# Designing a minibinder against quinol monooxygenase YgiN

The target is the bacterial quinol monooxygenase YgiN.

Target sequence: MLIVTGTIELDEDSVAPAREAARVMMEETRREDGCLTYEFAQVIGTETRFRIYEEWRDRAALEAHFATPHMATFRAALAGLNVVSRRLVTISDGRIEPL

Starting binder sequence: DKLKEKIEKMIEFSEKKAKKEDKDSVKYLKYISFADLFKLILKRLKKLLKKAGKLSKKEKEKEEKAIKNFFLNAADEYAFFFGDDEVKDFLLNN

A model of the two together, with the target as the first chain:
């Protein structure tokens, strides 16, 4: 299982259109065979900071995700916006256990 | 226009890497996807250059900043997915 997580900072004017693009992206991505979790969440106390959390069955599923039509649509939607910063990481070899 | 040249170089670099891969491979698709991403940035920059005389100074500066952010974020993502050494060397030398 592979985790992708991080943060995105948007310009104020980009927040509303980015949320709509993200809504469509999340709907389509959750239908992918290898997608276990896909979340784009606004950070409490901020208007412009968003947390990304994804879980993928394996690296092959994540790589297939990059080739999807909805990924291309999402990138085109963001291409007209101002994404101030973006930092994503992968976490592999993690063991998931109950607390 | 130094930014335009950098964007064009990233497109060329990505397409050259893709040509070395099997067109059915995930690596081919990733390289082509990044070439397309940089093409979107270039398209936005070309629109700015074409319309620059019709924009206020504030509007022009805001769009320039957004394009620069778009480029830096794309370059960082590229380095993340394909290994830091190759992209790092390219960015440092260009």
């Amino acid at each position: 299982m592979l985790i992708v997580t991080g943060t995105i900072e948007l310009d104020e004017d980009s927040v509303a259109p980015a949320r709509e693009a993200a809504r469509v992206m999340m709907e389509e991505t959750r239908r992918e065979d290898g997608c276990l979790t896909y979340e784009f969440a606004q950070v409490i106390g901020t208007e412009t900071r968003f947390r990304i959390y994804e879980e993928w069955r394996d690296r092959a599923a994540l790589e297939a995700h990059f080739a999807t039509p909805h990924m291309a649509t999402f990138r085109a939607a963001l291409a007209g916006l101002n994404v101030v910063s973006r930092r994503l990481v992968t976490i592999s070899d993690g063991r998931i256990e109950p607390l | 226009d130094k930014l335009k040249e950098k964007i064009e170089k990233m497109i060329e670099f990505s397409e050259k890497k893709a040509k070395k891969e099997d067109k059915d491979s995930v690596k081919y698709l990733k390289y082509i996807s990044f070439a397309d991403l940089f093409k979107l940035i270039l398209k936005r920059l070309k629109k700015l250059l074409k319309k620059a005389g019709k924009l206020s100074k504030k509007e022009k500066e805001k769009e320039e900043k957004a394009i620069k952010n778009f480029f830096l974020n794309a370059a960082d993502e590229y380095a993340f997915f394909f290994g830091d050494d190759e992209v790092k060397d390219f960015l440092l030398n260009n």

All structures here are computed, and the effects on binding are estimates that no experiment has tested.

## Trial 1

Q: Could mutating binder Glu77 to Asp weaken the interaction with the target?

A: Unlikely; it is predicted to strengthen it. On the binder's third helix, Glu77 forms salt bridges with target Arg75 and Arg86. The shorter Asp keeps only the Arg86 bridge but packs against target Phe66. Elsewhere, some polar contacts give way to hydrogen bonds involving the backbone, suggesting that the binder settles differently. This variant becomes the baseline.

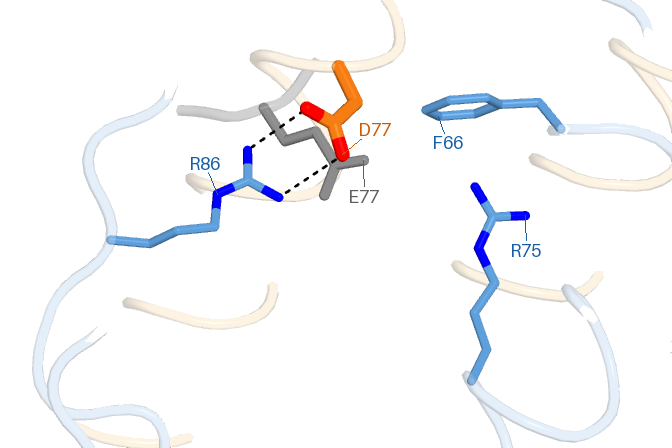
Glu77 to Asp, with the old side chain gray, the new one orange, and target Phe66, Arg75 and Arg86 blue. Here and below, any dashes link polar atoms that lie close in one sampled model; only those that persist from model to model count as bonds in the text.

## Trial 2

Q: Is a binder with Leu29 to Phe, Leu37 to Arg and Arg44 to Asn better, worse or tied?

A: Far worse in predicted binding, with no reliable placement on the target. In the baseline's second helix, Leu29 grazes target Ala67, Leu37 rests on target Arg75, and Arg44 hydrogen-bonds to the target backbone. A new arginine could repel Arg75, and Asn may be too short to reach that backbone, but no cause is isolated.

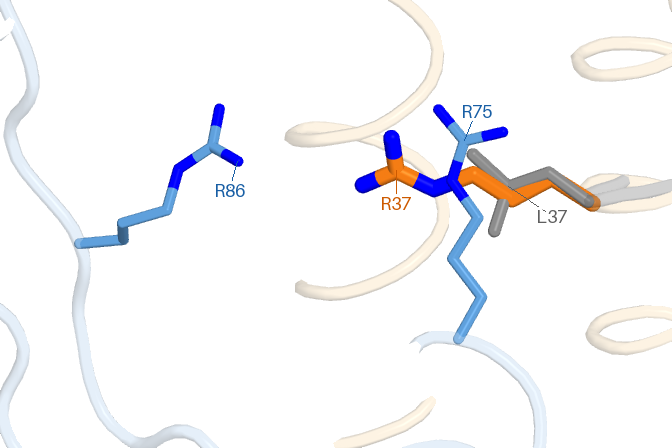
Leu37 to Arg, overlaid on the baseline pose, with target Arg75 and Arg86.

## Trial 3

Q: Which direction does binding move with binder Arg44 to Tyr and Asn73 to Gln?

A: Sharply downward, by prediction. Baseline Arg44 hydrogen-bonds to the backbone of target Ala79 and Leu81, while Asn73 lies against target Arg86. The variant has no trustworthy pose, so its contacts are unknown. Losing Arg44, as in trial 2, is a plausible but unproven cause.

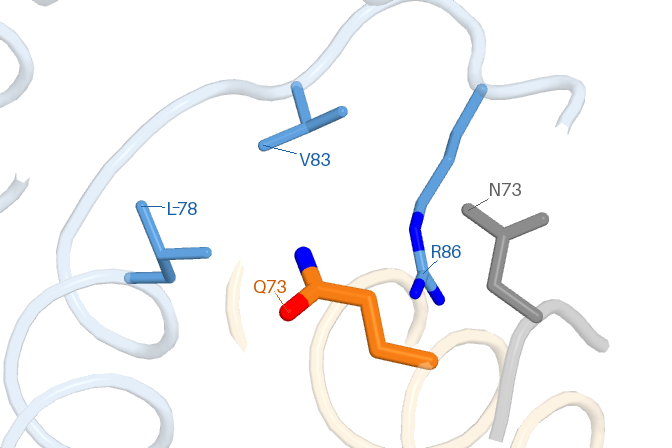
Asn73 to Gln beside target Leu78, Val83 and Arg86.

## Trial 4

Q: Should the binder mutations Lys30 to Ile and Asn73 to Phe be avoided?

A: No, together they greatly boost predicted binding. Position 30 trades a salt bridge with target Glu63 for broader packing across Glu63, Phe66 and Ala67. Phe73 keeps the backbone hydrogen bond to target Arg86 and extends its packing to target Val83 and Ser85. Burying more nonpolar surface probably helps, though the credit cannot be divided. Both mutations join the baseline.

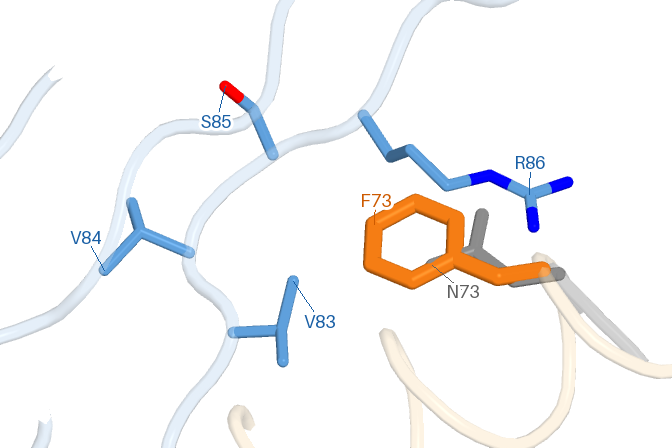
Asn73 to Phe beside target Val83, Val84, Ser85 and Arg86.

## Trial 5

Q: Could binder Ala66 to Arg weaken the interaction?

A: Yes, it is expected to. Like alanine, Arg66 touches target Asn82, and it adds a salt bridge to target Asp11. However, binder Lys62 loses its own bridge to Asp11, and binder Asn69 loses its hydrogen bond to the backbone of target Val84. The new charge pair seems merely to replace an existing one while disturbing its neighbors.

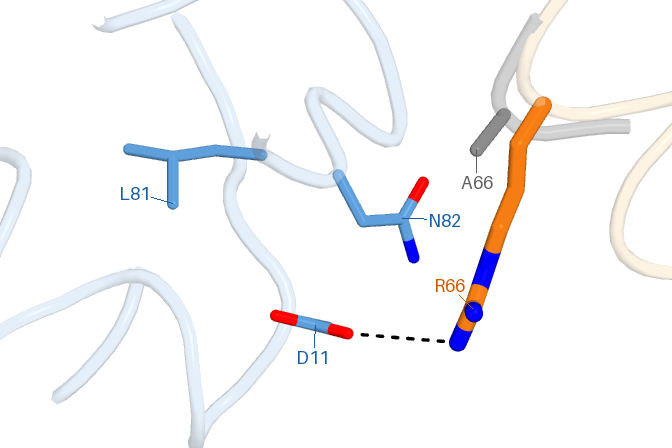
Ala66 to Arg with target Asp11, Leu81 and Asn82.

## Trial 6

Q: Which tag fits a binder with Ile30 to Leu and Phe34 to Leu: better, worse or tie?

A: Worse, by a large predicted margin. Leu30 still touches target Glu63 but loses Phe66 and Ala67. Binder Phe34 lies against target Phe66 and Arg75, whereas Leu34 only brushes Arg75. Despite gains elsewhere, the thinner packing around Phe66 suggests that shape matters even when both replacements are hydrophobic.

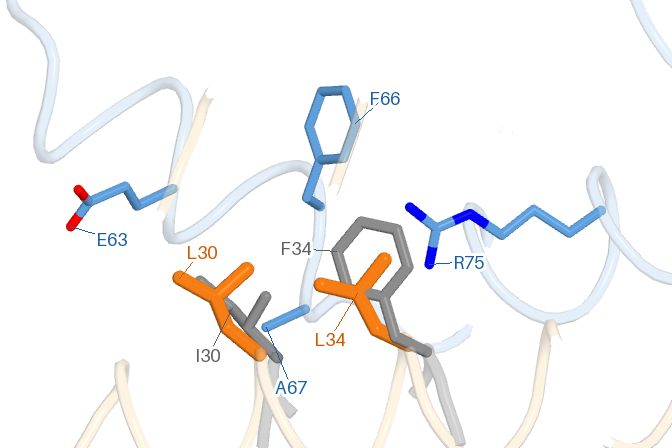
Ile30 to Leu and Phe34 to Leu with target Glu63, Phe66, Ala67 and Arg75.

## Trial 7

Q: Which way does binding move with binder Leu37 to Asp and Ala66 to Leu?

A: Steeply downward in the prediction, which yields no dependable complex. In the baseline, Leu37 meets target Arg75 and Ala66 meets target Asn82. Asp might seem a natural partner for arginine, but burying a charge can be costly, and leucine may crowd the Asn82 loop. Either mutation could be responsible.

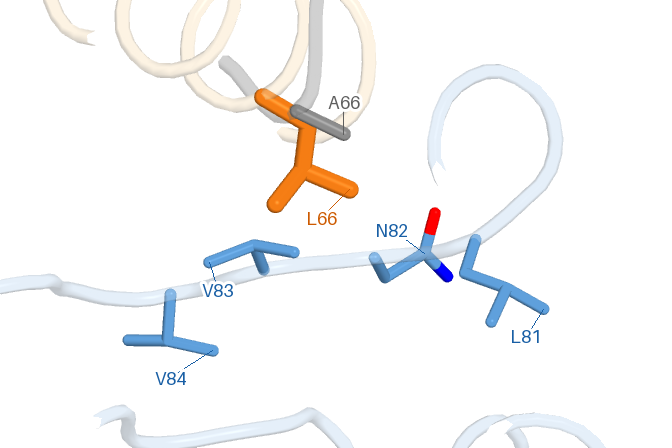
Ala66 to Leu beside target Leu81, Asn82, Val83 and Val84.

## Trial 8

Q: Should binder Asp77 to Arg be avoided?

A: Yes, predicted binding drops heavily, and the binder's position becomes uncertain. Asp77 pairs with target Arg86 and touches target Phe66. Reversing the charge removes that pairing and puts a bulky cation near target Arg75 and Arg86, so repulsion is a likely explanation.

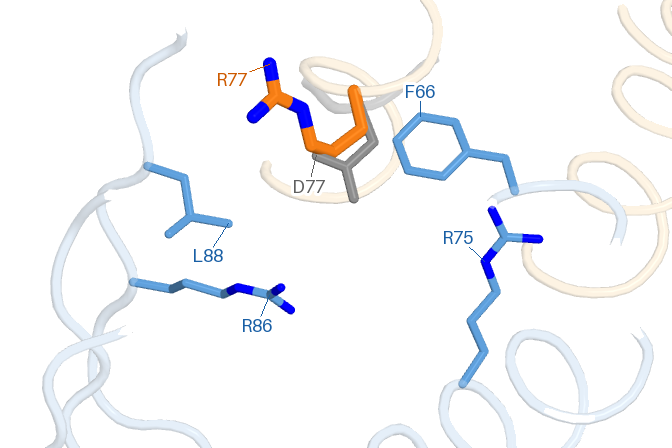
Asp77 to Arg with target Phe66, Arg75, Arg86 and Leu88.

## Trial 9

Q: Could binder Phe70 to Tyr loosen the interaction?

A: Yes, modeled binding weakens. Both rings sit against target Leu78, Ala79 and Val83, and the tyrosine adds a hydrogen bond to the backbone of target Arg75. That bond may not repay the cost of stripping water from a hydroxyl in this nonpolar patch.

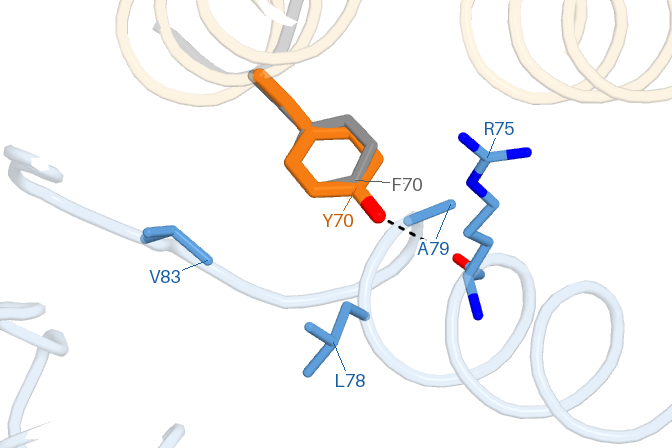
Phe70 to Tyr with target Arg75, Leu78, Ala79 and Val83.

## Trial 10

Q: Better, worse or tie: how does a binder with Val26 to Ser, Leu29 to Lys and Lys62 to Arg fare?

A: Worse, as computed. Ser26 lacks valine's steady contact with target Glu63. Lys29 still touches target Ala67, and Arg62 preserves the salt bridge to target Asp11. Reduced hydrophobic packing along the second helix could explain the decline, although the mutations are not tested separately.

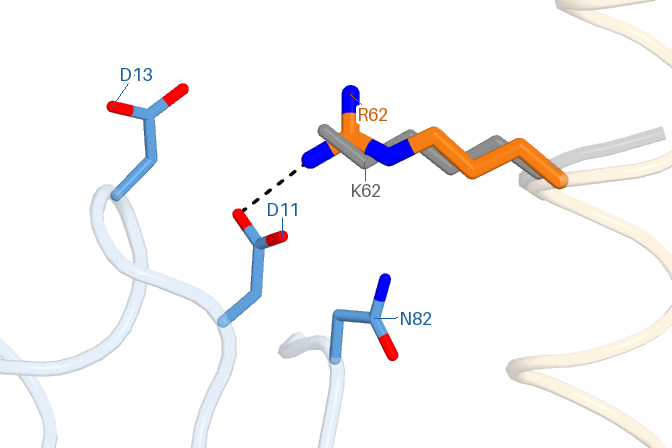
Lys62 to Arg with target Asp11, Asp13 and Asn82.

## Trial 11

Q: Where does binding go with binder Phe34 to Tyr, Phe70 to Ile and Phe81 to His?

A: It is predicted to go down. Tyr34 keeps target Arg75 but loses Phe66, and Ile70 no longer reaches target Leu78. His81 retains target Phe66 but gives up Leu62, Glu63 and a backbone hydrogen bond to Arg59. Every mutated position loses packing, so the cost may be shared.

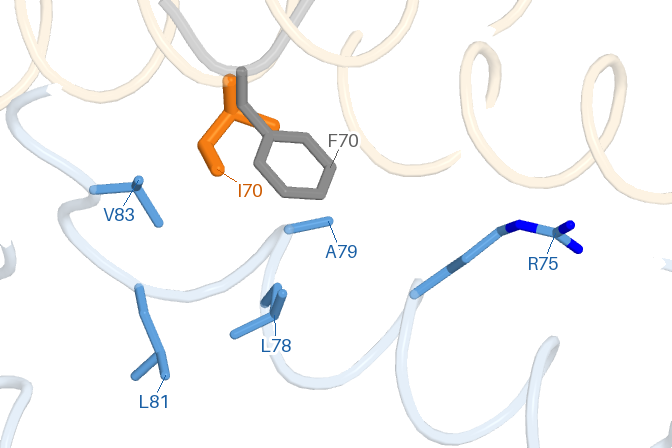
Phe70 to Ile with target Arg75, Leu78, Ala79, Leu81 and Val83.

## Trial 12

Q: Should binder Ile30 to Met with Asp77 to Glu be avoided?

A: Not necessarily; the pair is predicted to be about neutral. Met30 touches only target Glu63, losing Phe66 and Ala67, while Glu77 keeps aspartate's contacts and adds a salt bridge to target Arg75. The effects may cancel, or both may be small. The baseline keeps Ile30 and Asp77.

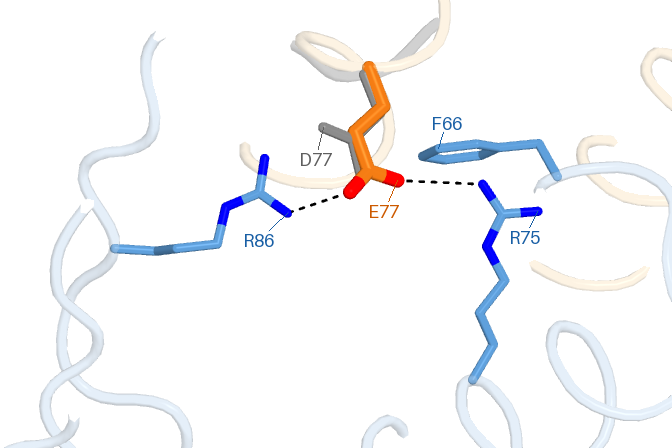
Asp77 to Glu with target Phe66, Arg75 and Arg86.

## Trial 13

Q: Could binder Arg44 to Lys weaken the interaction?

A: Yes, weaker binding is predicted. Arginine hydrogen-bonds to the backbone of target Ala79 and Leu81, where a helix ends. Lysine keeps the Ala79 bond but misses Leu81. Since the charge is unchanged, arginine's branched head, which can span neighboring carbonyls, is probably what matters.

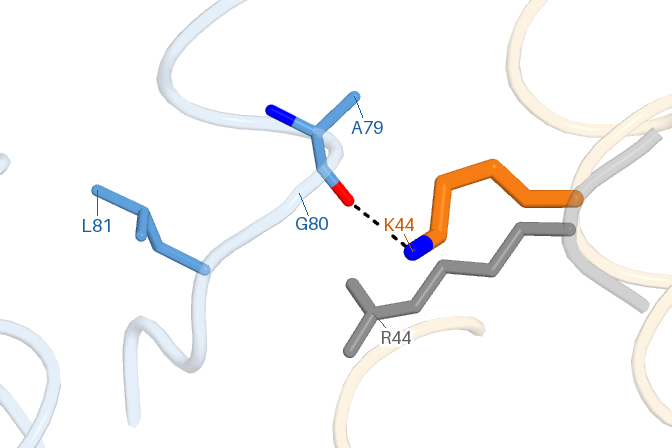
Arg44 to Lys with target Ala79, Gly80 and Leu81.

## Trial 14

Q: Does a binder with Phe34 to Tyr and Leu37 to Lys count as better, worse or a tie?

A: Much worse by prediction, with no convincing bound arrangement. Both original residues lean on target Arg75, which lysine could repel. Tyr34 still allows a defined pose in trial 11, whereas Arg, Asp and Lys at position 37 all accompany its loss. That points toward Leu37, though it is never mutated alone.

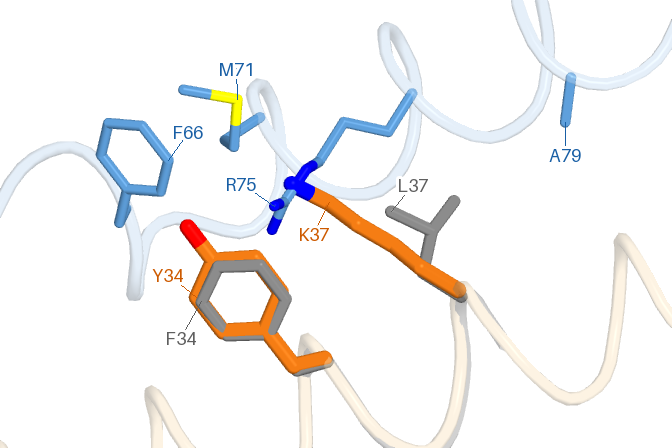
Leu37 to Lys and Phe34 to Tyr, overlaid on the baseline pose, with target Phe66, Met71, Arg75 and Ala79.

## Trial 15

Q: Which direction does binding move with binder Leu29 to Ile, Leu40 to Ile and Phe81 to Leu?

A: Upward, according to the prediction. Ile29 and Ile40 keep the leucines' contacts with target Ala67 and Ala76, respectively. Leu81 retains target Phe66 and the backbone hydrogen bond to Arg59, but loses Leu62 and Glu63. The contacts do not explain the gain. All three mutations enter the baseline.

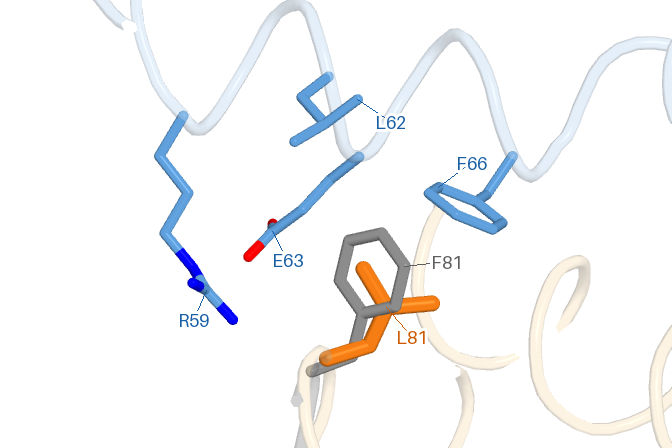
Phe81 to Leu with target Arg59, Leu62, Glu63 and Phe66.

## Trial 16

Q: Should binder Asp76 to Glu be avoided?

A: Not necessarily; computed binding is about the same. Asp76 hardly reaches target Arg86, while the longer Glu forms a salt bridge with it. Binder Asp77 already pairs with that arginine, so another acid may add little. The baseline keeps Asp76.

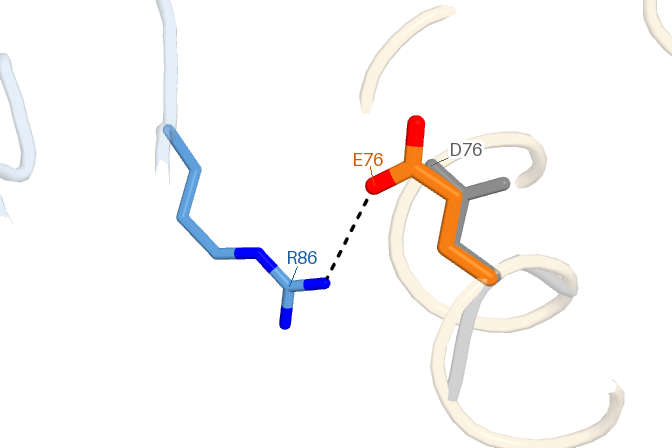
Asp76 to Glu beside target Arg86.

## Trial 17

Q: Could binder Ser33 to Gln weaken the interaction?

A: Unlikely; it is expected to stay similar. Ser33 only skims target Phe66, Ala72 and Arg75. Gln hydrogen-bonds to the backbone of target Ala67 and Thr68 and packs against Ala67 and Ala72. Immobilizing and desolvating a flexible polar side chain may offset these gains, and the baseline keeps Ser33.

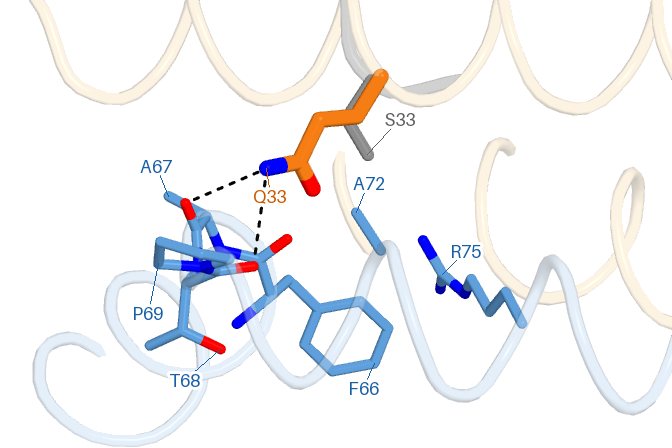
Ser33 to Gln with target Phe66, Ala67, Thr68, Pro69, Ala72 and Arg75.

## What YgiN wants from a binder

The best design comes from trial 15 and is predicted to bind far better than the start. It carries Leu29 to Ile, Lys30 to Ile, Leu40 to Ile, Asn73 to Phe, Glu77 to Asp and Phe81 to Leu.

Final binder sequence: DKLKEKIEKMIEFSEKKAKKEDKDSVKYIIYISFADLFKIILKRLKKLLKKAGKLSKKEKEKEEKAIKNFFLFAADDYAFLFGDDEVKDFLLNN

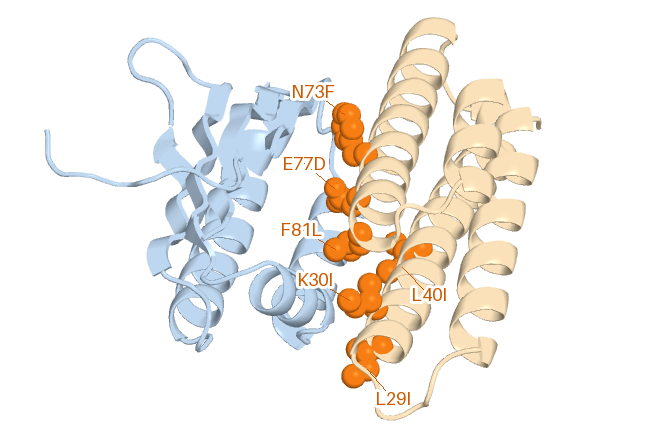
The final complex, with the target pale blue, the binder pale orange, and side chains that differ from the start as orange spheres.

On the binder's second helix, the predictions favor nonpolar Ile29, Ile30, Phe34, Leu37 and Ile40 against the target's helical surface from Glu63 to Ala76. They also favor binder Arg44 for holding the backbone of target Ala79 and Leu81.

On the third helix, they favor a small residue at 66, Phe70 against target Leu78, Ala79 and Val83, and Phe73 along the target strand. An acid at 77 suits target Arg86, while binder Phe80 and Leu81 cover target Leu62 and Phe66.

They disfavor a positive charge at 77, Arg at 66, Tyr at 70, replacing Arg44 and, less certainly, any charge at 37. Extra hydrogen bonds and salt bridges do not reliably improve predicted binding, so preserving well-fitted packing appears to be the safer choice.